Minibinder design against a Bdellovibrio YaeQ family protein

The target is a YaeQ family protein from Bdellovibrio, possibly a single domain of the full protein.

Target sequence: MDSLKQKNRYRDNLFSLSLGKTPMLRPMAQPSKLYRFRIDLSDIDRGIYEQLDFRLAMHPSESMPYMLTRALAYACNYSQDLQFSAQGLGDPESAALSHSDATSGRTLLWIEIGNPSPKKLHKASKASQAVKIYTYKDASQILRDCEKENVHQPEKIEIYQLDDKFLTTLGEESSREFRFSLMVQEGSLTITRGEEILNSEFTRFYLKDPA

The site centers on the target's loop from Pro27 to Ser32 and the strands carrying Lys33, Leu34, Arg36 and Arg55 to Ala57. Around these lie Arg70, Arg176, a loop from Gln83 to Gln87, and a helix bearing Arg11 and Leu14.

The starting design is a 94-residue helical minibinder that meets the target with helices 1, 3 and 4.

Starting sequence: MTEDELYDKHNEAYDLFMEMPKDPEAQKKQIKKFLKVMRKVAKGFAKAENLSPQESYAIKEDGLYSLAKVAILAKNHPELQDEALELFEEVEKQ

The predicted pose of the binder on its target:
Amino acid sequence: MDSLKQKNRYRDNLFSLSLGKTPMLRPMAQPSKLYRFRIDLSDIDRGIYEQLDFRLAMHPSESMPYMLTRALAYACNYSQDLQFSAQGLGDPESAALSHSDATSGRTLLWIEIGNPSPKKLHKASKASQAVKIYTYKDASQILRDCEKENVHQPEKIEIYQLDDKFLTTLGEESSREFRFSLMVQEGSLTITRGEEILNSEFTRFYLKDPA
Amino acid sequence: MTEDELYDKHNEAYDLFMEMPKDPEAQKKQIKKFLKVMRKVAKGFAKAENLSPQESYAIKEDGLYSLAKVAILAKNHPELQDEALELFEEVEKQ
Repeated sequence: MDSLKQKNRYRDNLFSLSLGKTPMLRPMAQPSKLYRFRIDLSDIDRGIYEQLDFRLAMHPSESMPYMLTRALAYACNYSQDLQFSAQGLGDPESAALSHSDATSGRTLLWIEIGNPSPKKLHKASKASQAVKIYTYKDASQILRDCEKENVHQPEKIEIYQLDDKFLTTLGEESSREFRFSLMVQEGSLTITRGEEILNSEFTRFYLKDPA
Repeated sequence: MTEDELYDKHNEAYDLFMEMPKDPEAQKKQIKKFLKVMRKVAKGFAKAENLSPQESYAIKEDGLYSLAKVAILAKNHPELQDEALELFEEVEKQ
């Protein structure tokens, strides 16, 4: 009897949530595909050699280049405390990746993927010790969008542009698993998978040139 | 269930849900398949110890969303609807 009454309450709650007749405080997340990354990382610049094994939920609004860029940004900035946003694109207010100081809670590193708005960059820069942008799009568009905007400490914001063709080639997989070796050295990314070797330059510049 | 098996079952449930047919008989059959896979996902999710925050969020939220939608689709099939509601509760507790 109590079990049946409890089932009816859940059924009523499900119908209320799923009917969508009243605004929900938060819409339920659309389904995401899970992709697995197994990356043998050789970061020569930082002296970091790790076997990375992690999964990303590809948000329905997320493109393959976006997901690959944030996976590569993770590897290039790998540390034990670096975290992906749990919701990814489902939480537009948070960093795509971040590292926070455990004691103070201050954000030490805020990473954005793609071409974030000047308003978001201003927020990120005010909240964080360091800000990096990894984009597969036209990085010059970020500069143009920020020309007439008051972005906080723009000379400290690093921008890294990835080659779109490199990402397109990397993303040509039929499975939901990416397995490769990644070498990071002096502004270059080298990926080896099976017999294939992919290379890309990793152009860095600042939102505003340091004087 | 290993975390690799959980990953595979999650993606299987995703595909079954996203490829839900419109034909009533095909849909009922697919709902049965989906619920069988989701029962494995719910059990594996409850026992998983090494999921990242992103994995945990995706498995939980996808499960809640898809089970809620399946419960509506199964309106005329009380046993299937009851199973969807049971699994919804099980995923929600995690």

All structures and binding effects described here are computed, and none has been measured. Each trial edits the reference, meaning the best design so far, and is compared with it.

Trial 1. Glu55Leu replaces a glutamate in binder helix 3 that lies against target Arg55 and forms a salt bridge with it. Predicted binding is improved, and this design becomes the reference. The leucine still packs on Arg55, while binder Asn11 gains contact with target Leu34 and binder Tyr7 loses several of its contacts. Arginine has a hydrocarbon stem beneath its charged tip, and covering that stem may be worth more here than pairing with the charge.

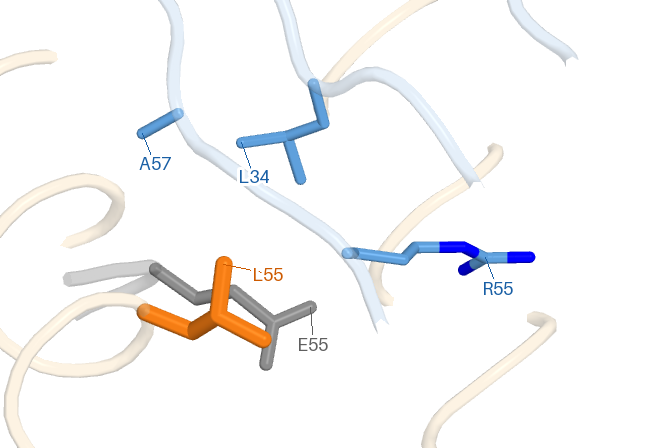
Glu55Leu beside target Leu34, Arg55 and Ala57, with the old side chain in gray, the new one in orange and target residues in blue. The close-ups each come from a single predicted structure, whose polar contacts are dashed; a bond that most other predictions lack is treated as absent in the text.

Trial 2. Tyr57Phe removes the hydroxyl from a helix 3 tyrosine resting on target Ala86 and Gln87. The edit is predicted to be strongly damaging and is not kept. The phenylalanine touches Gln87 but not Ala86, and binder His10 and Asn11 lose their hydrogen bonds to the target backbone, although other bonds form along helix 1. The hydroxyl had no evident bonding partner on the target, so the contacts do not fully explain the size of the loss.

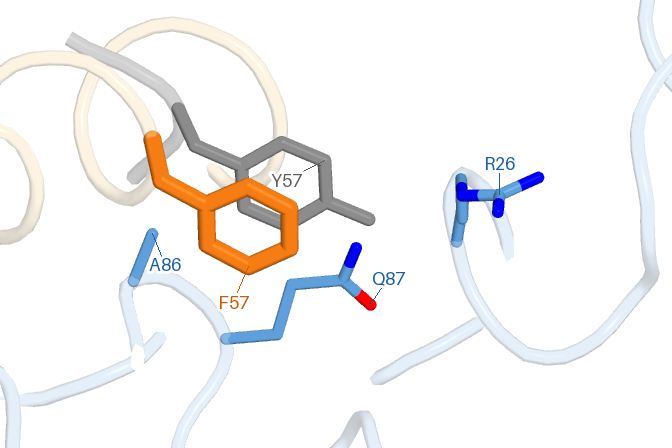
Tyr57Phe with target Arg26, Ala86 and Gln87.

Trial 3. Leu64Glu puts a charge at a helix 3 position that has no steady contact with the target. The variant is a far poorer predicted binder, and the reference stands. No reliable binding pose emerges. The leucine may help hold the binder's helices together, a job that a carboxylate would do badly.

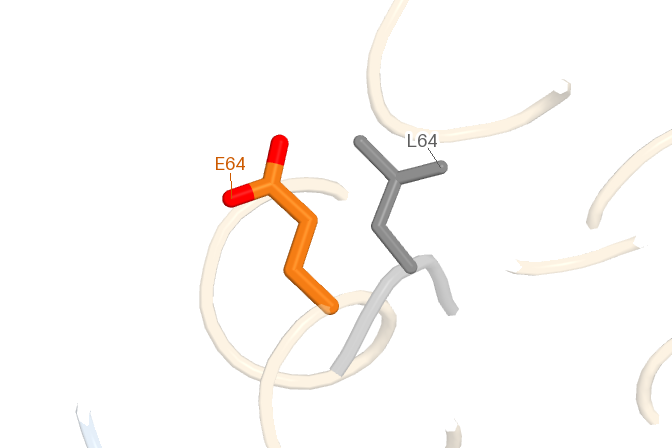
Leu64Glu, with no target residue near enough to be drawn.

Trial 4. Asp62Gln changes a helix 3 aspartate that packs on target Pro31 and Ser32 and hydrogen-bonds to the Ser32 backbone. Predicted affinity decreases sharply, so the edit is dropped. The complex can no longer be modelled with confidence. Glutamine is neutral and one carbon longer, and the extra length may carry its polar end past the backbone partner.

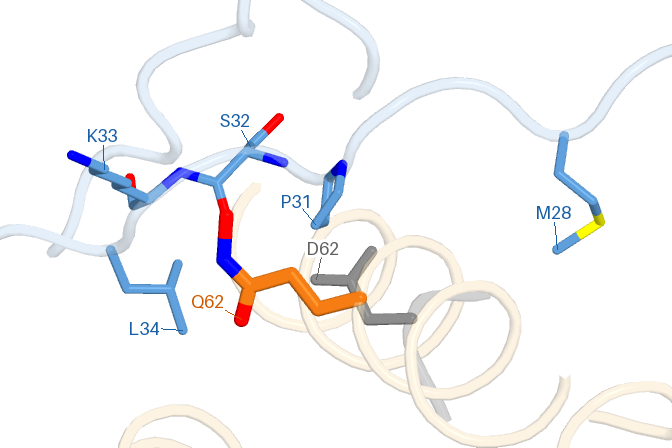
Asp62Gln with target Met28, Pro31, Ser32, Lys33 and Leu34.

Trial 5. Glu89Tyr places an aromatic ring in helix 4, where the glutamate makes no lasting target contact. The edit is predicted to be tolerated, with no gain, and the reference stays. The tyrosine only grazes target Arg9 and Tyr10, and elsewhere binder Gln54 picks up a hydrogen bond to target Arg70. The ring probably buries too little surface to matter.

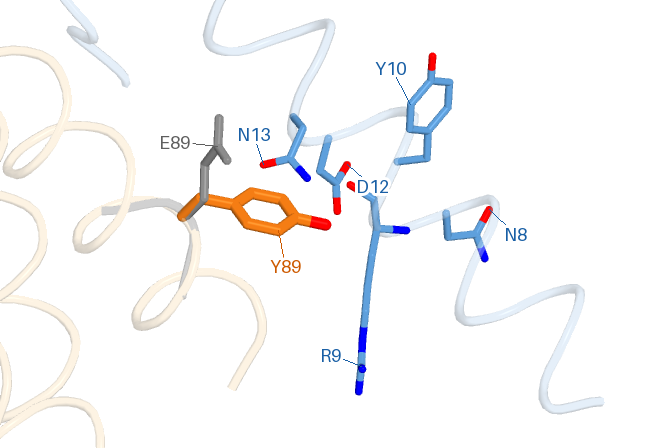
Glu89Tyr, with the old binder laid onto the new pose, near target Asn8, Arg9, Tyr10, Asp12 and Asn13.

Trial 6. Tyr14Glu/Gln54Leu alters two binder helices at once. Tyr14, in helix 1, covers target Pro31, Ser32 and Lys33. Gln54, in helix 3, hydrogen-bonds to the backbone of target Arg55 and Ala57 and packs on Leu56 and Phe84. Together the edits are predicted to destabilize the complex severely, and neither is kept. No dependable pose is found. Glutamate lacks the ring that lay on the proline, and a leucine side chain cannot form hydrogen bonds, so either edit or both could be responsible.

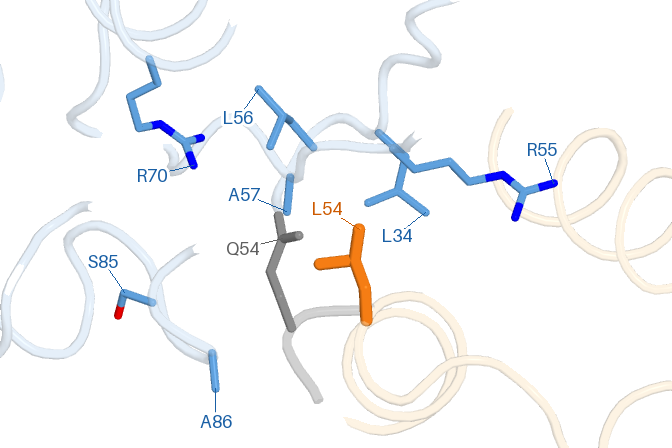
The Gln54Leu edit with target Leu34, Arg55, Leu56, Ala57, Arg70, Ser85 and Ala86.

Trial 7. Asp8Leu replaces a helix 1 aspartate that only brushes target Arg55. Predicted binding is greatly reduced, and the aspartate is retained. The leucine finds no steady partner. Binder Glu3 now pairs with Arg55, but binder Leu55 loses its packing on that arginine, and binder Asn11 comes away from target Leu34. Even with little direct contact, a negative charge here may help to organize the surroundings of Arg55.

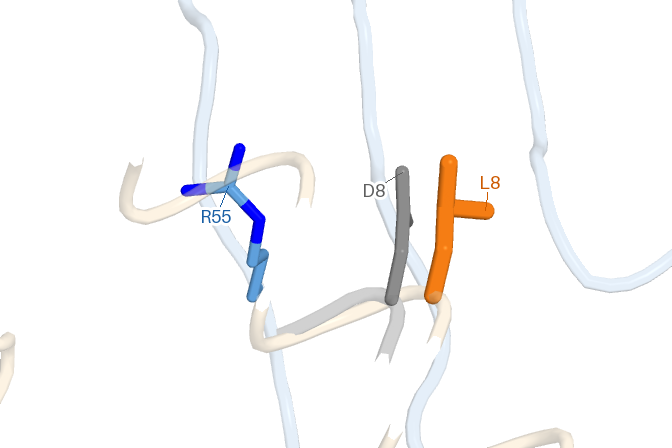
Asp8Leu with target Arg55.

Trial 8. Ile72Leu swaps one isomer for another at a helix 3 position that packs on target Leu14. The result is a much poorer predicted binder and is set aside. With no trustworthy pose, there are no new contacts to explain the loss. The two side chains are equally large but branch at different carbons, which suggests that shape matters here, either against the target or within the binder.

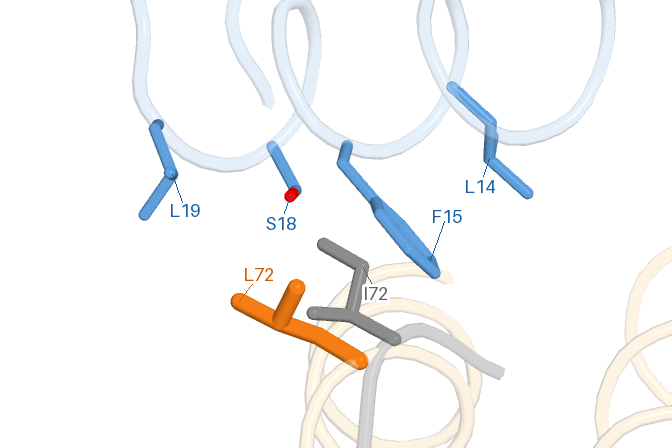
Ile72Leu with target Leu14, Phe15, Ser18 and Leu19.

Trial 9. Glu89Met returns to the helix 4 glutamate that has no steady target partner. Predicted binding is essentially unchanged, and the edit is not carried forward. The methionine does pack on target Gln6, Lys7 and Tyr10, and binder Gln54 and Leu85 add contacts too. As with tyrosine at this position, touching the edge of the site seems to contribute little.

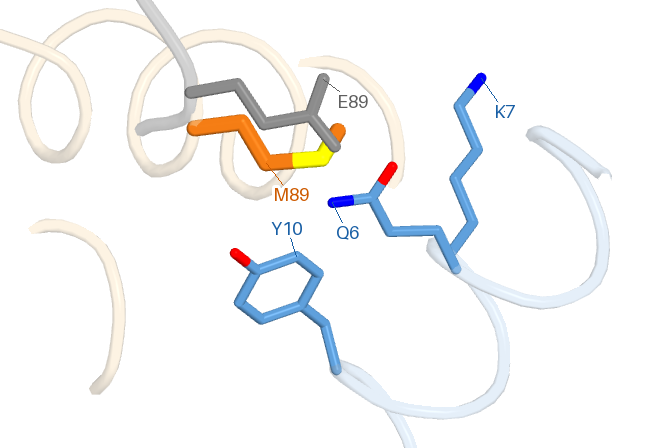
Glu89Met with target Gln6, Lys7 and Tyr10.

Trial 10. Tyr7Leu/Asp62Asn shrinks a helix 1 tyrosine lying on target Leu34 and Arg55, and neutralizes the helix 3 aspartate that touches target Pro31 and bonds to the Ser32 backbone. The pair is predicted to be advantageous, and both edits enter the reference. Binder Leu7 packs on Arg55 alone, while Asn62 keeps the Pro31 contact and the Ser32 hydrogen bond. Binder Gln54 gains contacts with target Ala57 and Arg70, and binder His10 and Asn11 lose their backbone hydrogen bonds. The gain cannot be assigned to either edit. Still, asparagine preserves the reach of aspartate, which suggests that the problem with glutamine in trial 4 is length rather than lost charge.

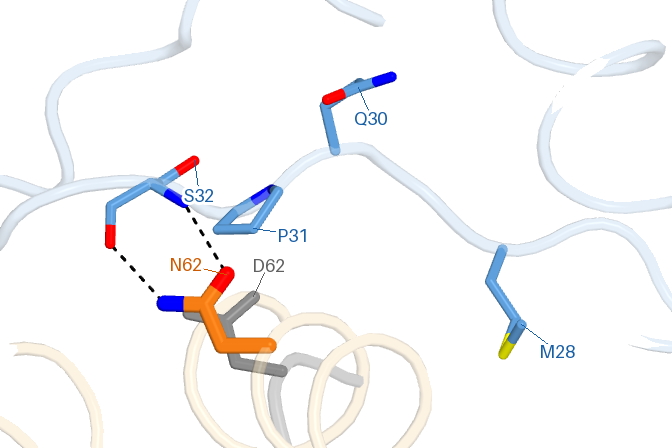
The Asp62Asn edit with target Met28, Gln30, Pro31 and Ser32.

Trial 11. Gln54Glu turns an amide into an acid in helix 3. The glutamine hydrogen-bonds to target Arg70 and the backbone of Arg55 and Ala57, and packs on Leu56, Ala57 and Phe84. Predicted affinity decreases steeply, leaving the reference as it is. The glutamate forms a salt bridge with Arg70 and keeps the Ala57 bond, but the Arg55 backbone bond and Phe84 contact disappear and the pose shifts. An amide can both donate and accept hydrogen bonds, whereas a carboxylate only accepts, and the salt bridge apparently cannot make up for this.

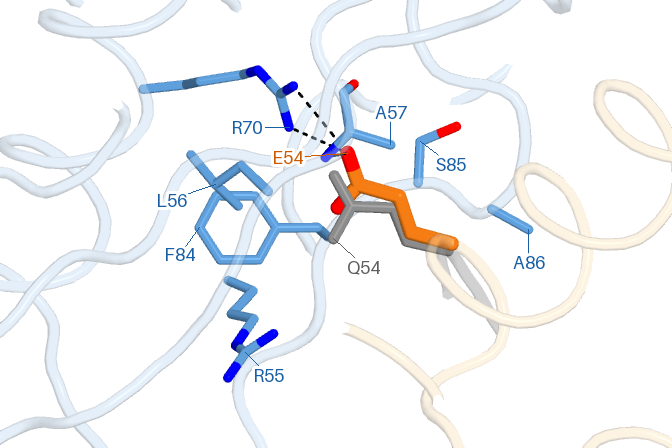
Gln54Glu with target Arg55, Leu56, Ala57, Arg70, Phe84, Ser85 and Ala86.

Trial 12. Pro53Leu/Glu61Tyr changes two helix 3 residues. Pro53 rests on target Ala86, and Glu61 touches target Ala29 and hydrogen-bonds to its backbone. The combination is predicted to be tolerated but no better, so neither edit is adopted. The pose shifts, leaving binder Leu53 in faint contact with target Gln83 and Ala86, while Tyr61 packs on target Met24 and keeps the Ala29 bond. The edits may each be neutral, or their effects may cancel.

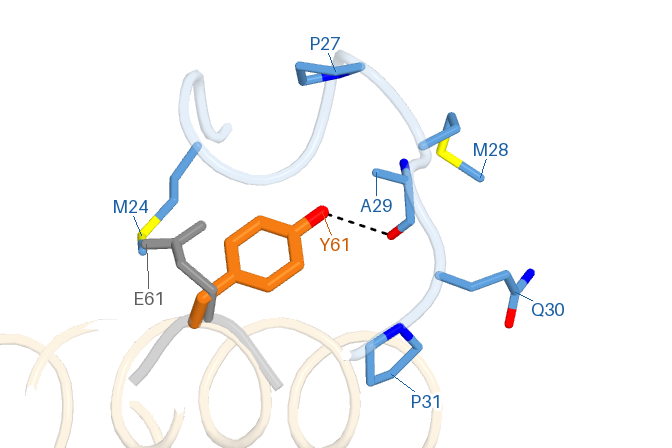
The Glu61Tyr edit with target Met24, Pro27, Met28, Ala29, Gln30 and Pro31.

Trial 13. Asn11Asp adds a negative charge in helix 1, where the asparagine now makes only glancing contact with target Leu34, Arg55 and Arg176. This variant is a far better predicted binder and becomes the reference. The aspartate forms a salt bridge with Arg55 and packs on Arg176. A carboxylate between these arginines probably offsets their positive charge, with almost no change in side-chain size.

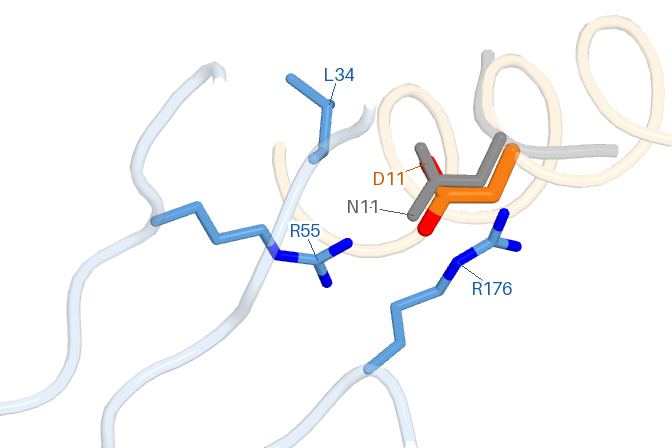
Asn11Asp with target Leu34, Arg55 and Arg176.

Trial 14. Gln54Lys puts a positive charge in place of the helix 3 glutamine that bonds to target Arg70 and the backbone of Arg55 and Ala57. The edit is predicted to destabilize the complex greatly and is discarded. The lysine packs on target Leu56, Phe84 and Ala86 but makes none of those hydrogen bonds, and binder Tyr57 loses touch with Ala86. Repulsion from Arg70 may contribute. Since glutamate also fares badly, the likelier common cause is loss of the amide's bonding pattern.

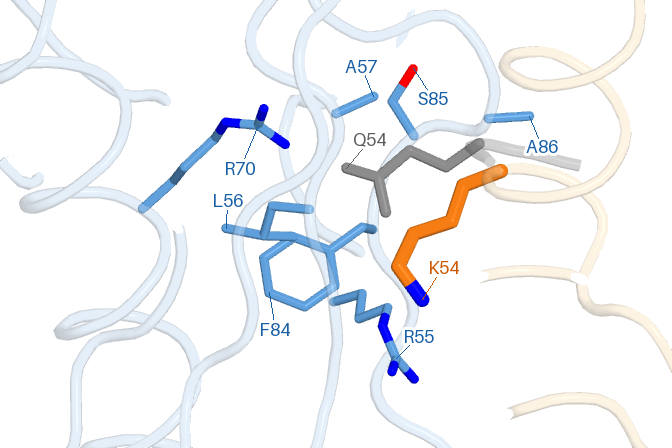
Gln54Lys with target Arg55, Leu56, Ala57, Arg70, Phe84, Ser85 and Ala86.

Trial 15. Glu61Met replaces a helix 3 glutamate that, in the current reference, just skims target Pro27 and Met28. Predicted affinity stays about level, and the reference is unchanged. The methionine packs on target Met24 and Met28, while binder Leu85 loses contact with target Leu14. Like the tyrosine in trial 12, it reaches a loop that seems to offer little return for added hydrophobic contact.

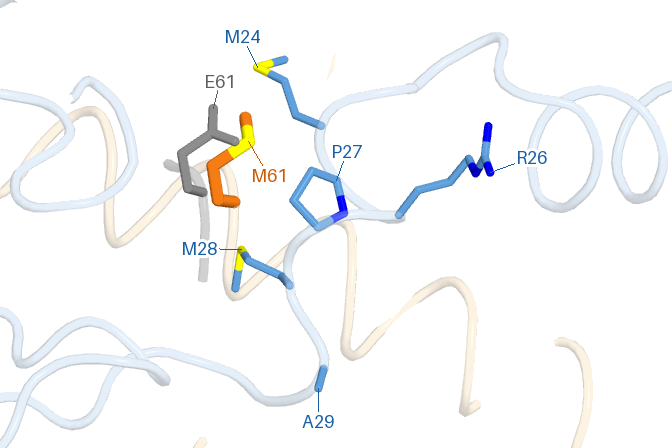
Glu61Met with target Met24, Arg26, Pro27, Met28 and Ala29.

Trial 16. Asp15Asn removes the charge from a helix 1 aspartate that forms a salt bridge with target Arg176. Predicted binding is reduced, and the edit is not kept. The asparagine still hydrogen-bonds to Arg176, and binder Tyr14 gains packing on it. A neutral bond appears to be worth less than the ion pair, echoing the preference for aspartate at binder position 11.

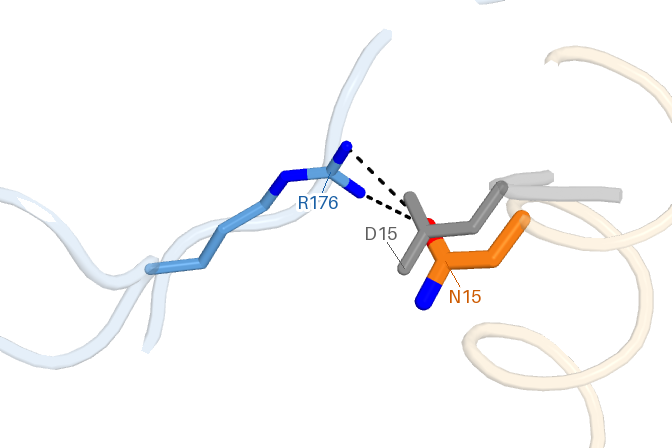
Asp15Asn with target Arg176.

The best design overall comes from trial 13 and carries Tyr7Leu/Asn11Asp/Glu55Leu/Asp62Asn. It is a far better predicted binder than the starting design, and its interface is modelled with confidence.

Final sequence: MTEDELLDKHDEAYDLFMEMPKDPEAQKKQIKKFLKVMRKVAKGFAKAENLSPQLSYAIKENGLYSLAKVAILAKNHPELQDEALELFEEVEKQ

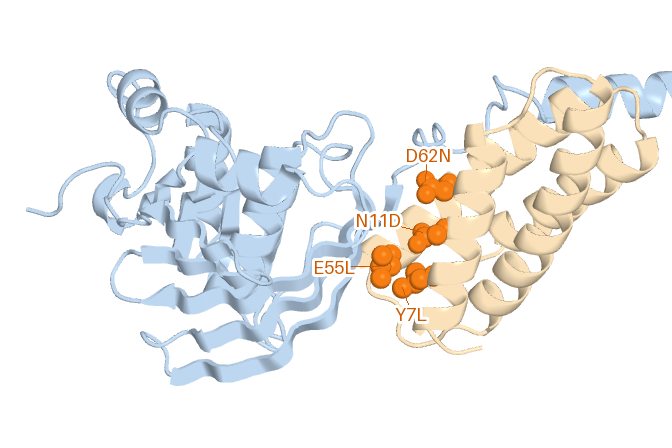
The whole final complex, with the target in pale blue, the binder in pale orange and the side chains that differ from the start as orange spheres.

Against this target, the predictions favor an acidic face on binder helix 1. In the final model, binder Asp4 pairs with target Arg36 and Arg55, Asp8 and Asp11 with Arg55, and Asp15 with Arg176. Aspartate does better than the neutral residues tried at positions 8, 11 and 15. Alongside these charges, binder Leu7 and Leu55 pack on target Arg55, and leucine is preferred to glutamate at position 55.

On binder helix 3, the predictions favor polar side chains of the right length and bonding pattern: glutamine at 54 for the target's strand backbone and Arg70, and a short residue such as asparagine at 62 for the Ser32 backbone. They also favor keeping binder Tyr57, Leu64 and Ile72. Binder Tyr14, Phe17 and Tyr65 surround target Pro31, and binder Gln81 and Asp82 engage target Arg11, though none of these is tested alone.

The edits to avoid are a charge at binder position 54 or 64, a longer side chain at 62, and removal of the helix 1 aspartates. Even the conservative swaps at 57 and 72 carry large predicted costs, while extra hydrophobic contact from 61 or 89 brings no predicted gain.